Designing a minibinder for a Persicobacter HPt domain

The target is an HPt domain-containing protein from Persicobacter, possibly just one domain of it, with this sequence: MSKLTDLTYLKSVCDGDSSFMTEMIETFLQGTPEIIDQLKVACKNQNWAEVGAVAHKVKPSITFMGIESMKDLILDIEHSGKDARNVEKLLGKIEEFENGCEMAYQELRETIAEINA

The starting minibinder has this sequence: MSEKEELLEWVERLASEWGENPVERLEEIRKRPLSDEAIKFLEEQRDKMGLAGKFVILQIIAKAR

A model of the two together, with the target as the first chain:
Amino acid sequence: MSKLTDLTYLKSVCDGDSSFMTEMIETFLQGTPEIIDQLKVACKNQNWAEVGAVAHKVKPSITFMGIESMKDLILDIEHSGKDARNVEKLLGKIEEFENGCEMAYQELRETIAEINA
Amino acid sequence: MSEKEELLEWVERLASEWGENPVERLEEIRKRPLSDEAIKFLEEQRDKMGLAGKFVILQIIAKAR
């Protein structure tokens, strides 16, 4: 099965330092659910500009964890929010992004377990 | 503005722009000379940063090695 996350870039930047790599992954695991909650709250409050701004801020995290499959989706969420377009489907897109991240969390937890084994 | 404030603004800008052109951001880091004091300051800030900021500081420290 193809991995959702590609940590080649993160590993090269960390220069094989397992504790730095673990810290970066843990930061993602601990912080991203709060960001997704911010997306959902902003969307439910019809604060489309805020949806766009929060989506913009989470994009680097997707890049760092190598979750390329979610890149187009988060860009779509960002642009939908900033342009206030297709907003009737926006909560569903945010939930799709959340589901993809939850799959990535599982992979990343397995990676941390492997590093620490 | 102080050097410390300018360094933090620089890191925040790199973090906010990272997803759009990582290669250009890496080149910007490689081209900027930093004093030992600047590097030590950024290391102290690392644990206070979110994911993108930590990553930027890690890149800066890696260049200094």

Every structure and every change in binding described here is a computational prediction, not a measurement.

1. Are the binder changes K4S, E20D, R46E and L51N, made together, favourable or unfavourable for binding? Unfavourable, by prediction, so the starting design remains the baseline. K4 and E20 in helix 1 have no lasting contact to lose, but R46 in helix 3 forms a salt bridge with target E23, and L51 in helix 4 rests against target T27 and S61. The variant cannot be placed reliably. An acid facing E23 and a polar group replacing leucine are both plausible causes.

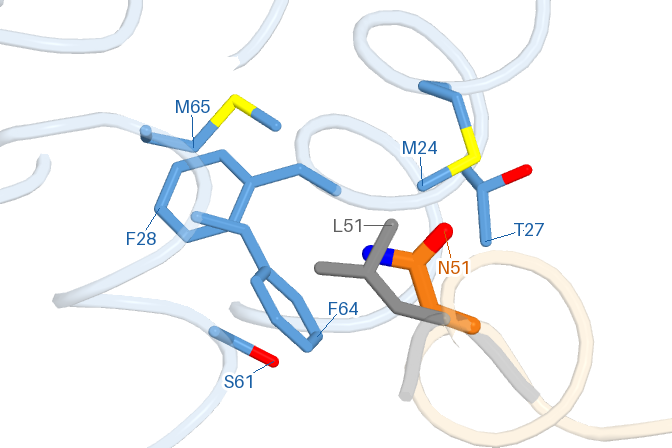
L51N, with the variant laid onto the earlier pose near target T27, F28 and S61; the old side chain is gray, the new one orange and the target's residues blue. Throughout, dashed lines are the polar contacts of just the one model drawn; only those that persist from model to model count as bonds in the text.

2. Is the effect of A52V on affinity positive, negative or null? The predicted effect is null, and the baseline stays. In helix 4, alanine only grazes target P60 and F64, while the larger valine settles against both. Binder K54 also gains contact with target E23, but binder Q59 leaves target V13, so the gains and the loss may cancel.

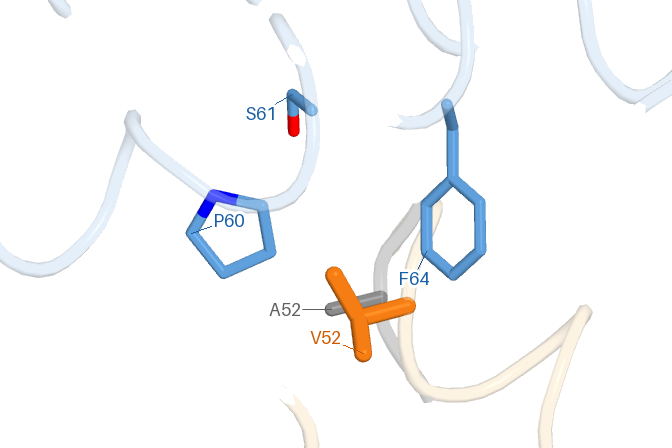
A52V beside target P60, S61 and F64.

3. Is E20D on its own bad news for binding? No, it is predicted to be neither good nor bad, and it is not kept. The helix 1 glutamate has no regular partner, and the shorter aspartate just brushes target K59, while binder K54 picks up target M24. Keeping the charge at a position so loosely engaged seems to alter little.

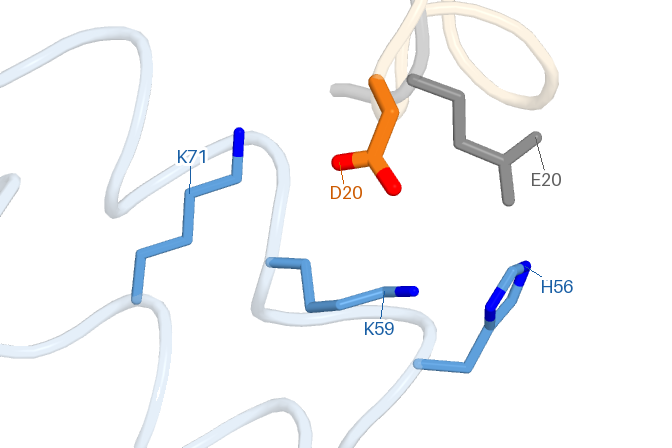
E20D with target H56, K59 and K71.

4. Does L51A count as favourable or unfavourable? It is computed to be unfavourable for binding and is dropped. Alanine removes most of the side chain that lies against target T27 and S61, and the binder no longer has a dependable pose. This suggests that helix 4 needs some bulk here to seat itself.

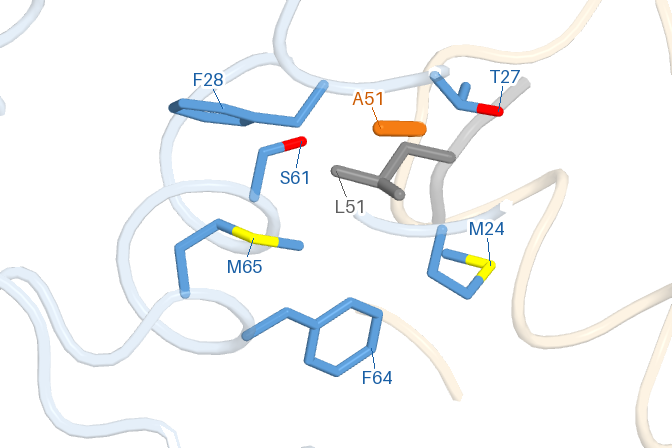
L51A amid target M24, T27, F28, S61, F64 and M65.

5. What does D47H do to affinity? Its modelled effect is null, so the baseline holds. The aspartate in helix 3 has no stable contact, whereas histidine hydrogen-bonds to target E23, and binder K54 now leans on target E23 and M24. Histidine is a reasonable partner for an acid, but an exposed hydrogen bond competes with water and may be worth little.

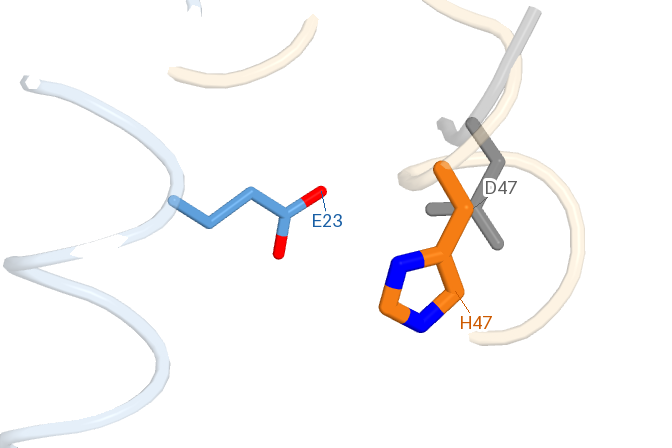
D47H and target E23.

6. Is the combination of L26F, R46A, L51I and F55W bad news? Yes, predicted binding is weaker, and the set is discarded. In the baseline, L26 in helix 2 skims target Y9, R46 pairs with target E23, L51 meets target T27 and S61, and F55 in helix 4 lies on target M24 and F64. No trustworthy pose emerges afterwards. The missing charge or the reshaped hydrophobic side chains could be responsible.

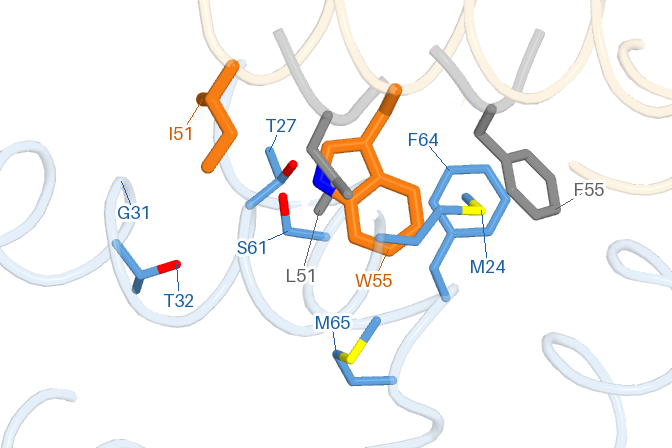
F55W and L51I with nearby target residues, including M24, T27, S61 and F64.

7. Is L51E favourable or unfavourable for binding? Neither; it looks neutral in the prediction and is not adopted. The verdict is doubtful, because the leucine's contacts with target T27 and S61 give way to an uncertain pose. Glutamate's longer chain might fill space that alanine cannot, but this is thin evidence that a charge is welcome here.

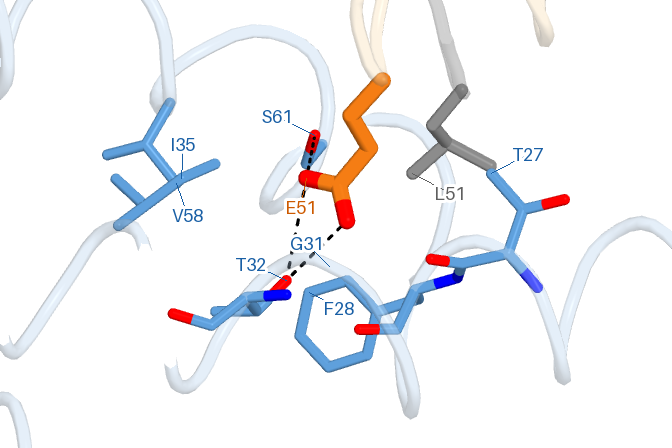
L51E near target T27, F28, G31, I35 and S61.

8. Is the effect of S16E positive, negative or null? Null, as far as predicted affinity goes, and the baseline is unchanged. Serine in helix 1 makes only glancing contact with target H56, and so does glutamate. An acid can pair with histidine, but this one forms no such bond in the model.

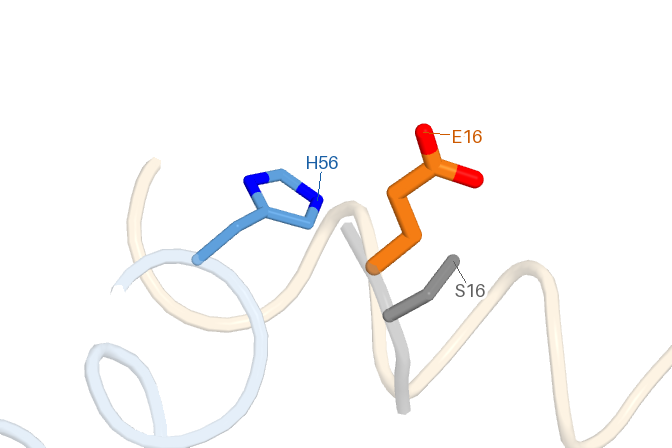
S16E next to target H56.

9. Does Q59N spell trouble for binding? No, the prediction is neither better nor worse, and glutamine stays. In helix 4, Q59 hydrogen-bonds to target Y9 and sits against target V13. The shorter asparagine loses that bond and only lightly touches target V13, F20, M24 and F64. The amide's hydrogen bond therefore seems to contribute little among these mostly hydrophobic neighbours.

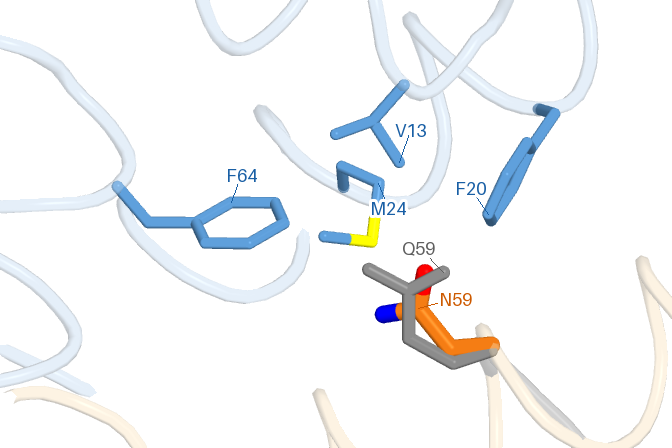
Q59N, with the old binder laid onto the new pose, beside target V13, F20, M24 and F64.

10. Taken together, are R46I, L51I, K54I and F55V favourable or unfavourable? They are predicted to be unfavourable, and none is carried forward. They replace the arginine that pairs with target E23, the leucine on target T27 and S61, a lysine grazing T27 and the phenylalanine on target M24 and F64. The resulting pose is unreliable. All the new residues are hydrophobic, but they branch close to the backbone, which may suit both the helices and the target's surface poorly.

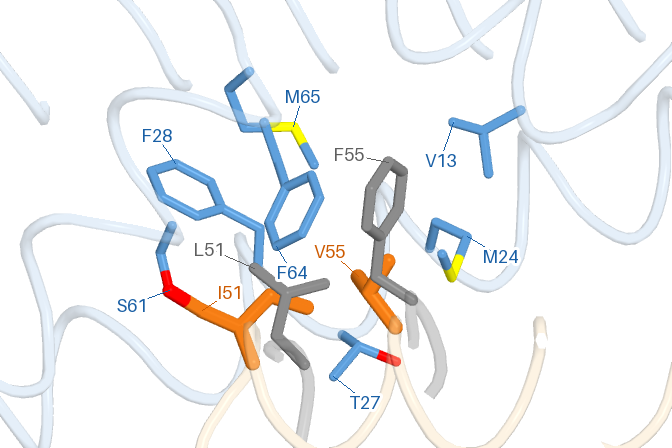
F55V and L51I among target residues including M24, T27, F28, S61 and F64.

11. Does Q59H have a positive, negative or null effect on affinity? The computed effect is positive, and this variant becomes the baseline. Histidine keeps the hydrogen bond to target Y9 and exchanges contact with target V13 for packing against M24 and F64. Along helix 4, binder L51 gains target G31, L58 gains target E23 and A62 gains target F20. The ring probably fills this hydrophobic patch better than an amide and helps the whole helix settle.

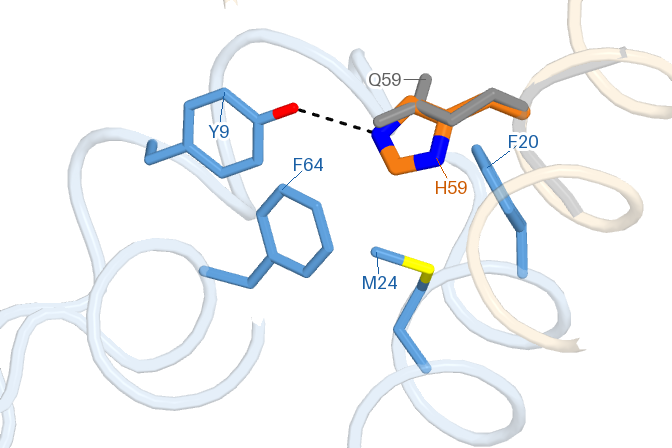
Q59H, with the old binder laid onto the new pose, beside target Y9, F20, M24 and F64.

12. Is H59I bad news for the binder? No, its predicted binding is about the same, so histidine stays. Isoleucine cannot hydrogen-bond to target Y9, but it covers target V13 and F20 as well as M24 and F64. Binder W18 now bonds to Y9, P22 rests against it, and A52 meets target P60, while L58 leaves target F20. Wider hydrophobic contact and a new partner for Y9 appear to make up for the losses.

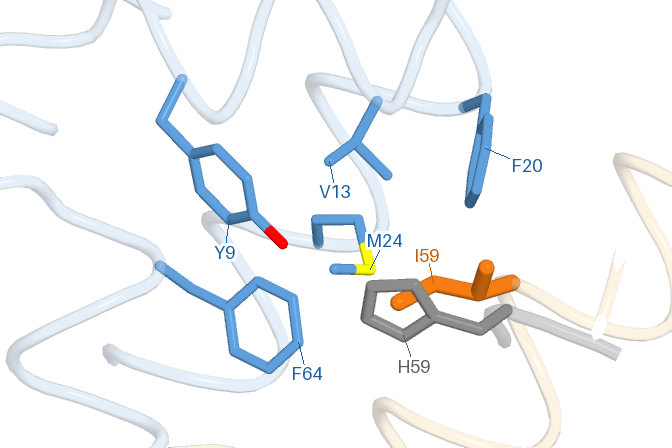
H59I with target Y9, V13, F20, M24 and F64.

13. Is R46S favourable or unfavourable? It is unfavourable for modelled binding and is not kept. Serine is short and uncharged, so the salt bridge to target E23 disappears with nothing in its place. The baseline's backbone hydrogen bond between binder S16 and target H56 goes too. With R46 changed alone, this is direct support for a long, positive side chain here.

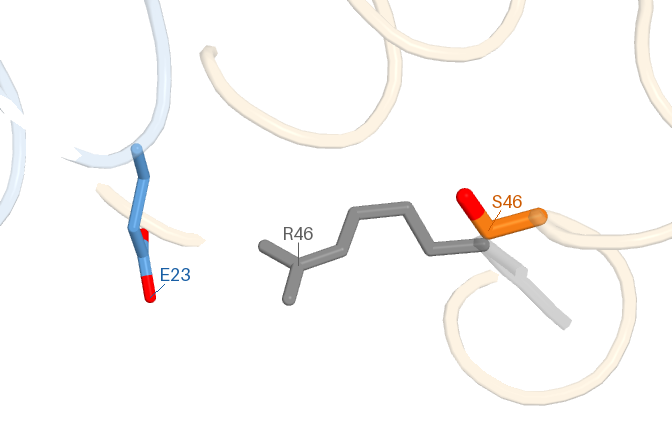
R46S and target E23.

14. Which way does K54T move affinity? In the negative direction, according to the prediction, so lysine remains. Both residues lie against target T27 from helix 4, and the contacts do not explain the decline. Threonine's poorer fit in a helix or the loss of positive charge might matter.

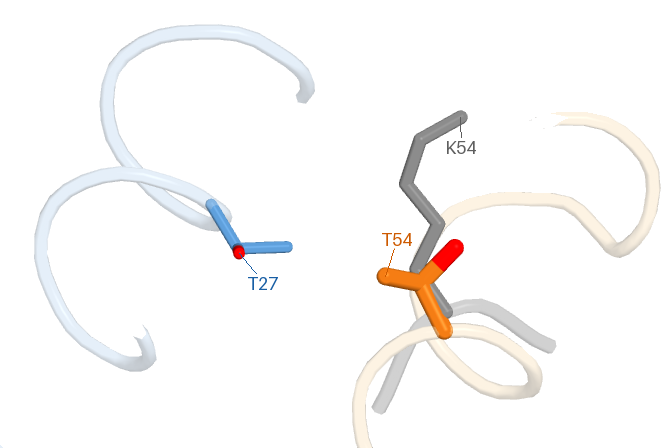
K54T beside target T27.

15. Are W18Y, R46D, F55L and H59Y bad news as a group? Yes, binding is expected to weaken, and the baseline stands. In helix 1, Y18 keeps target F64 but trades P60 for Y9 and T63. D46 loses the bridge to target E23, and L55 no longer reaches target F28 or M65. Y59 moves to target V13 and F20, giving up M24, F64 and the bond to Y9. Binder L51 and A52 gain some packing, while S16 loses its bond to target H56. Losing arginine fits round 13, though any of the changes could contribute.

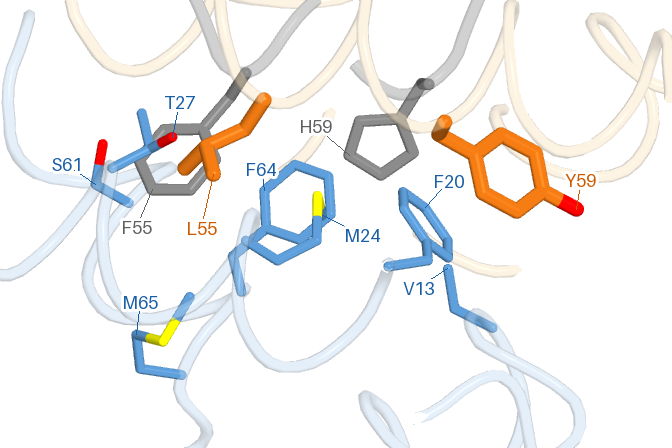
F55L and H59Y with target residues including V13, F20, M24, T27 and F64.

16. Is the set S16D, R25P, K48N and H59I favourable or unfavourable? It is strongly favourable in the prediction and becomes the baseline. D16 keeps serine's backbone hydrogen bond to target H56, adds a side-chain bond and nestles against the ring. Positions 25 in helix 2 and 48 in helix 3 have no lasting target contact before or after. I59 again gives up the bond to target Y9 and spans target V13, F20, M24 and F64. Binder W18 and the backbone of P22 bond to Y9, and binder E20 forms a salt bridge with target K59, although F55 leaves target M65 and L58 leaves target F20. H59I alone was neutral, so the gain probably needs the other changes. D16 is an attractive explanation, but it is never tested alone.

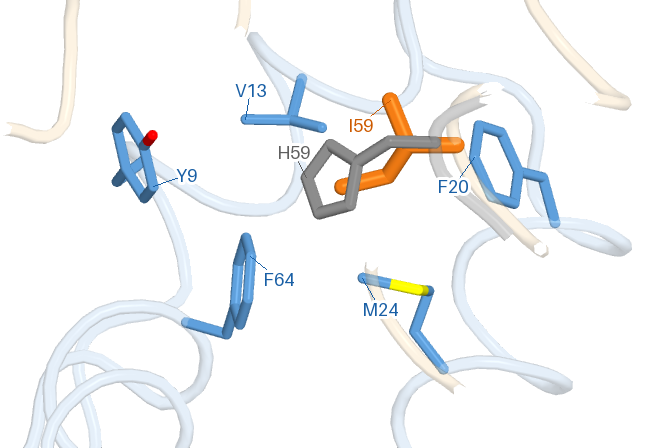
H59I surrounded by target Y9, V13, F20, M24 and F64.

17. Is the joint effect of D16A, P22K, F55L and L58Y positive, negative or null? It is predicted to be sharply negative, and all are rejected. A16 loses its hold on target H56, and L55 loses target F28. In the loop, K22 keeps proline's contacts with target Y9 and adds T63, while Y58 in helix 4 adds target F20 to E23 and M24. Binder W18 gains packing on Y9 but leaves target P60, and L51 gains target S61. The losses at H56 and F28 are the likeliest causes, though they cannot be separated.

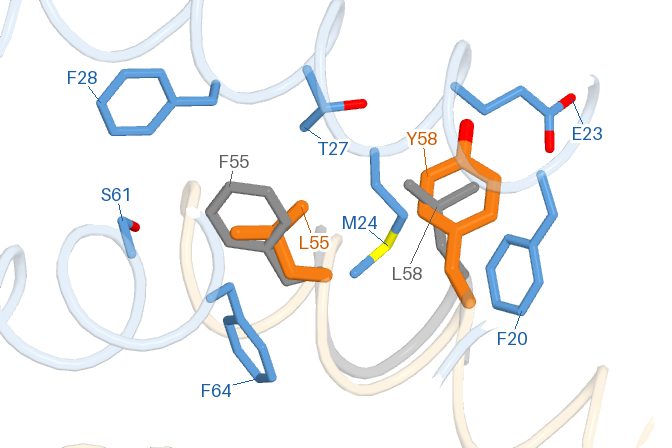
F55L and L58Y near target F20, E23, M24, T27, F28, S61 and F64.

18. Is G19V bad news? Yes, computed binding falls, and glycine is retained. In helix 1, glycine lies lightly against target K59, P60 and T63, whereas valine presses on target H56, K59 and P60. Binder W18 then loses P60, and E20 loses its salt bridge to K59. The added bulk seems to displace useful neighbours, and glycine may also allow a backbone shape that valine resists.

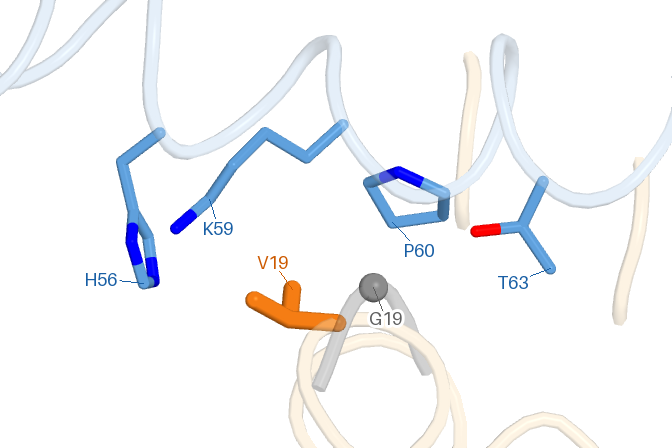
G19V with target H56, K59, P60 and T63.

19. Are A52S, F55L, I59H and A62V favourable or unfavourable together? Predicted binding says unfavourable, so the baseline is kept. S52 swaps packing on target P60 for a hydrogen bond to the backbone of target K57, L55 loses target F28, and V62 touches target F20 as alanine did. H59 regains its bond to target Y9 but leaves V13 and F20. Binder W18 and P22 lose their bonds to Y9, and D16 loses its side-chain bond to target H56. New contacts from binder G19, E20 and I61 apparently do not compensate, though no single change can be blamed.

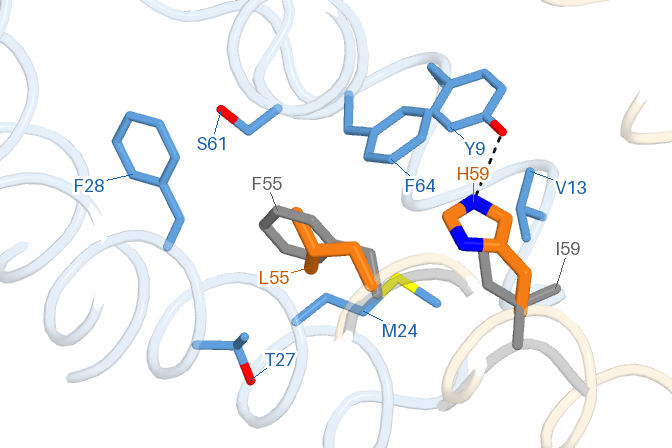
F55L and I59H among target Y9, V13, M24, T27, F28, S61 and F64.

Which design comes out best overall? The one from round 16, which differs from the start by S16D, R25P, K48N and Q59I. It is predicted to bind far better, with a confidently modelled interface, and has this sequence: MSEKEELLEWVERLADEWGENPVEPLEEIRKRPLSDEAIKFLEEQRDNMGLAGKFVILIIIAKAR

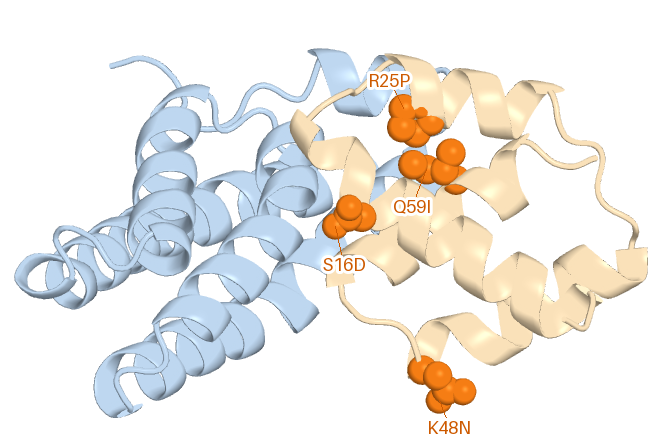
The final complex, with the target pale blue, the binder pale orange and the side chains that differ from the start as orange spheres.

What does this target want from a binder? The predictions favour a helix that covers its hydrophobic surface with well-fitted side chains. Binder F55 is central, lying on target M24, T27, F28, S61 and F64. Every variant that replaces it fares worse, though always alongside other changes. Position 59 does well with isoleucine or histidine against target M24 and F64, and position 51 seems to need more bulk than alanine, with leucine the best supported choice. Binder L26, A52, L58 and A62 extend the packing.

Around that core, the predictions favour specific polar partners. In the best design, binder D16 holds target H56, W18 and the P22 backbone bond to target Y9, E20 pairs with target K59 despite lying near the like charge of target E78, and K63 reaches target D15 and the V13 backbone. R46 and K54 are worth keeping, since replacing either alone weakens predicted binding, although the R46 bridge to target E23 is not among the final contacts. The changes to avoid are valine in place of G19, alanine at 51, and short, uncharged residues at 46 or 54. An extra contact is not enough by itself, especially when it costs neighbouring residues theirs.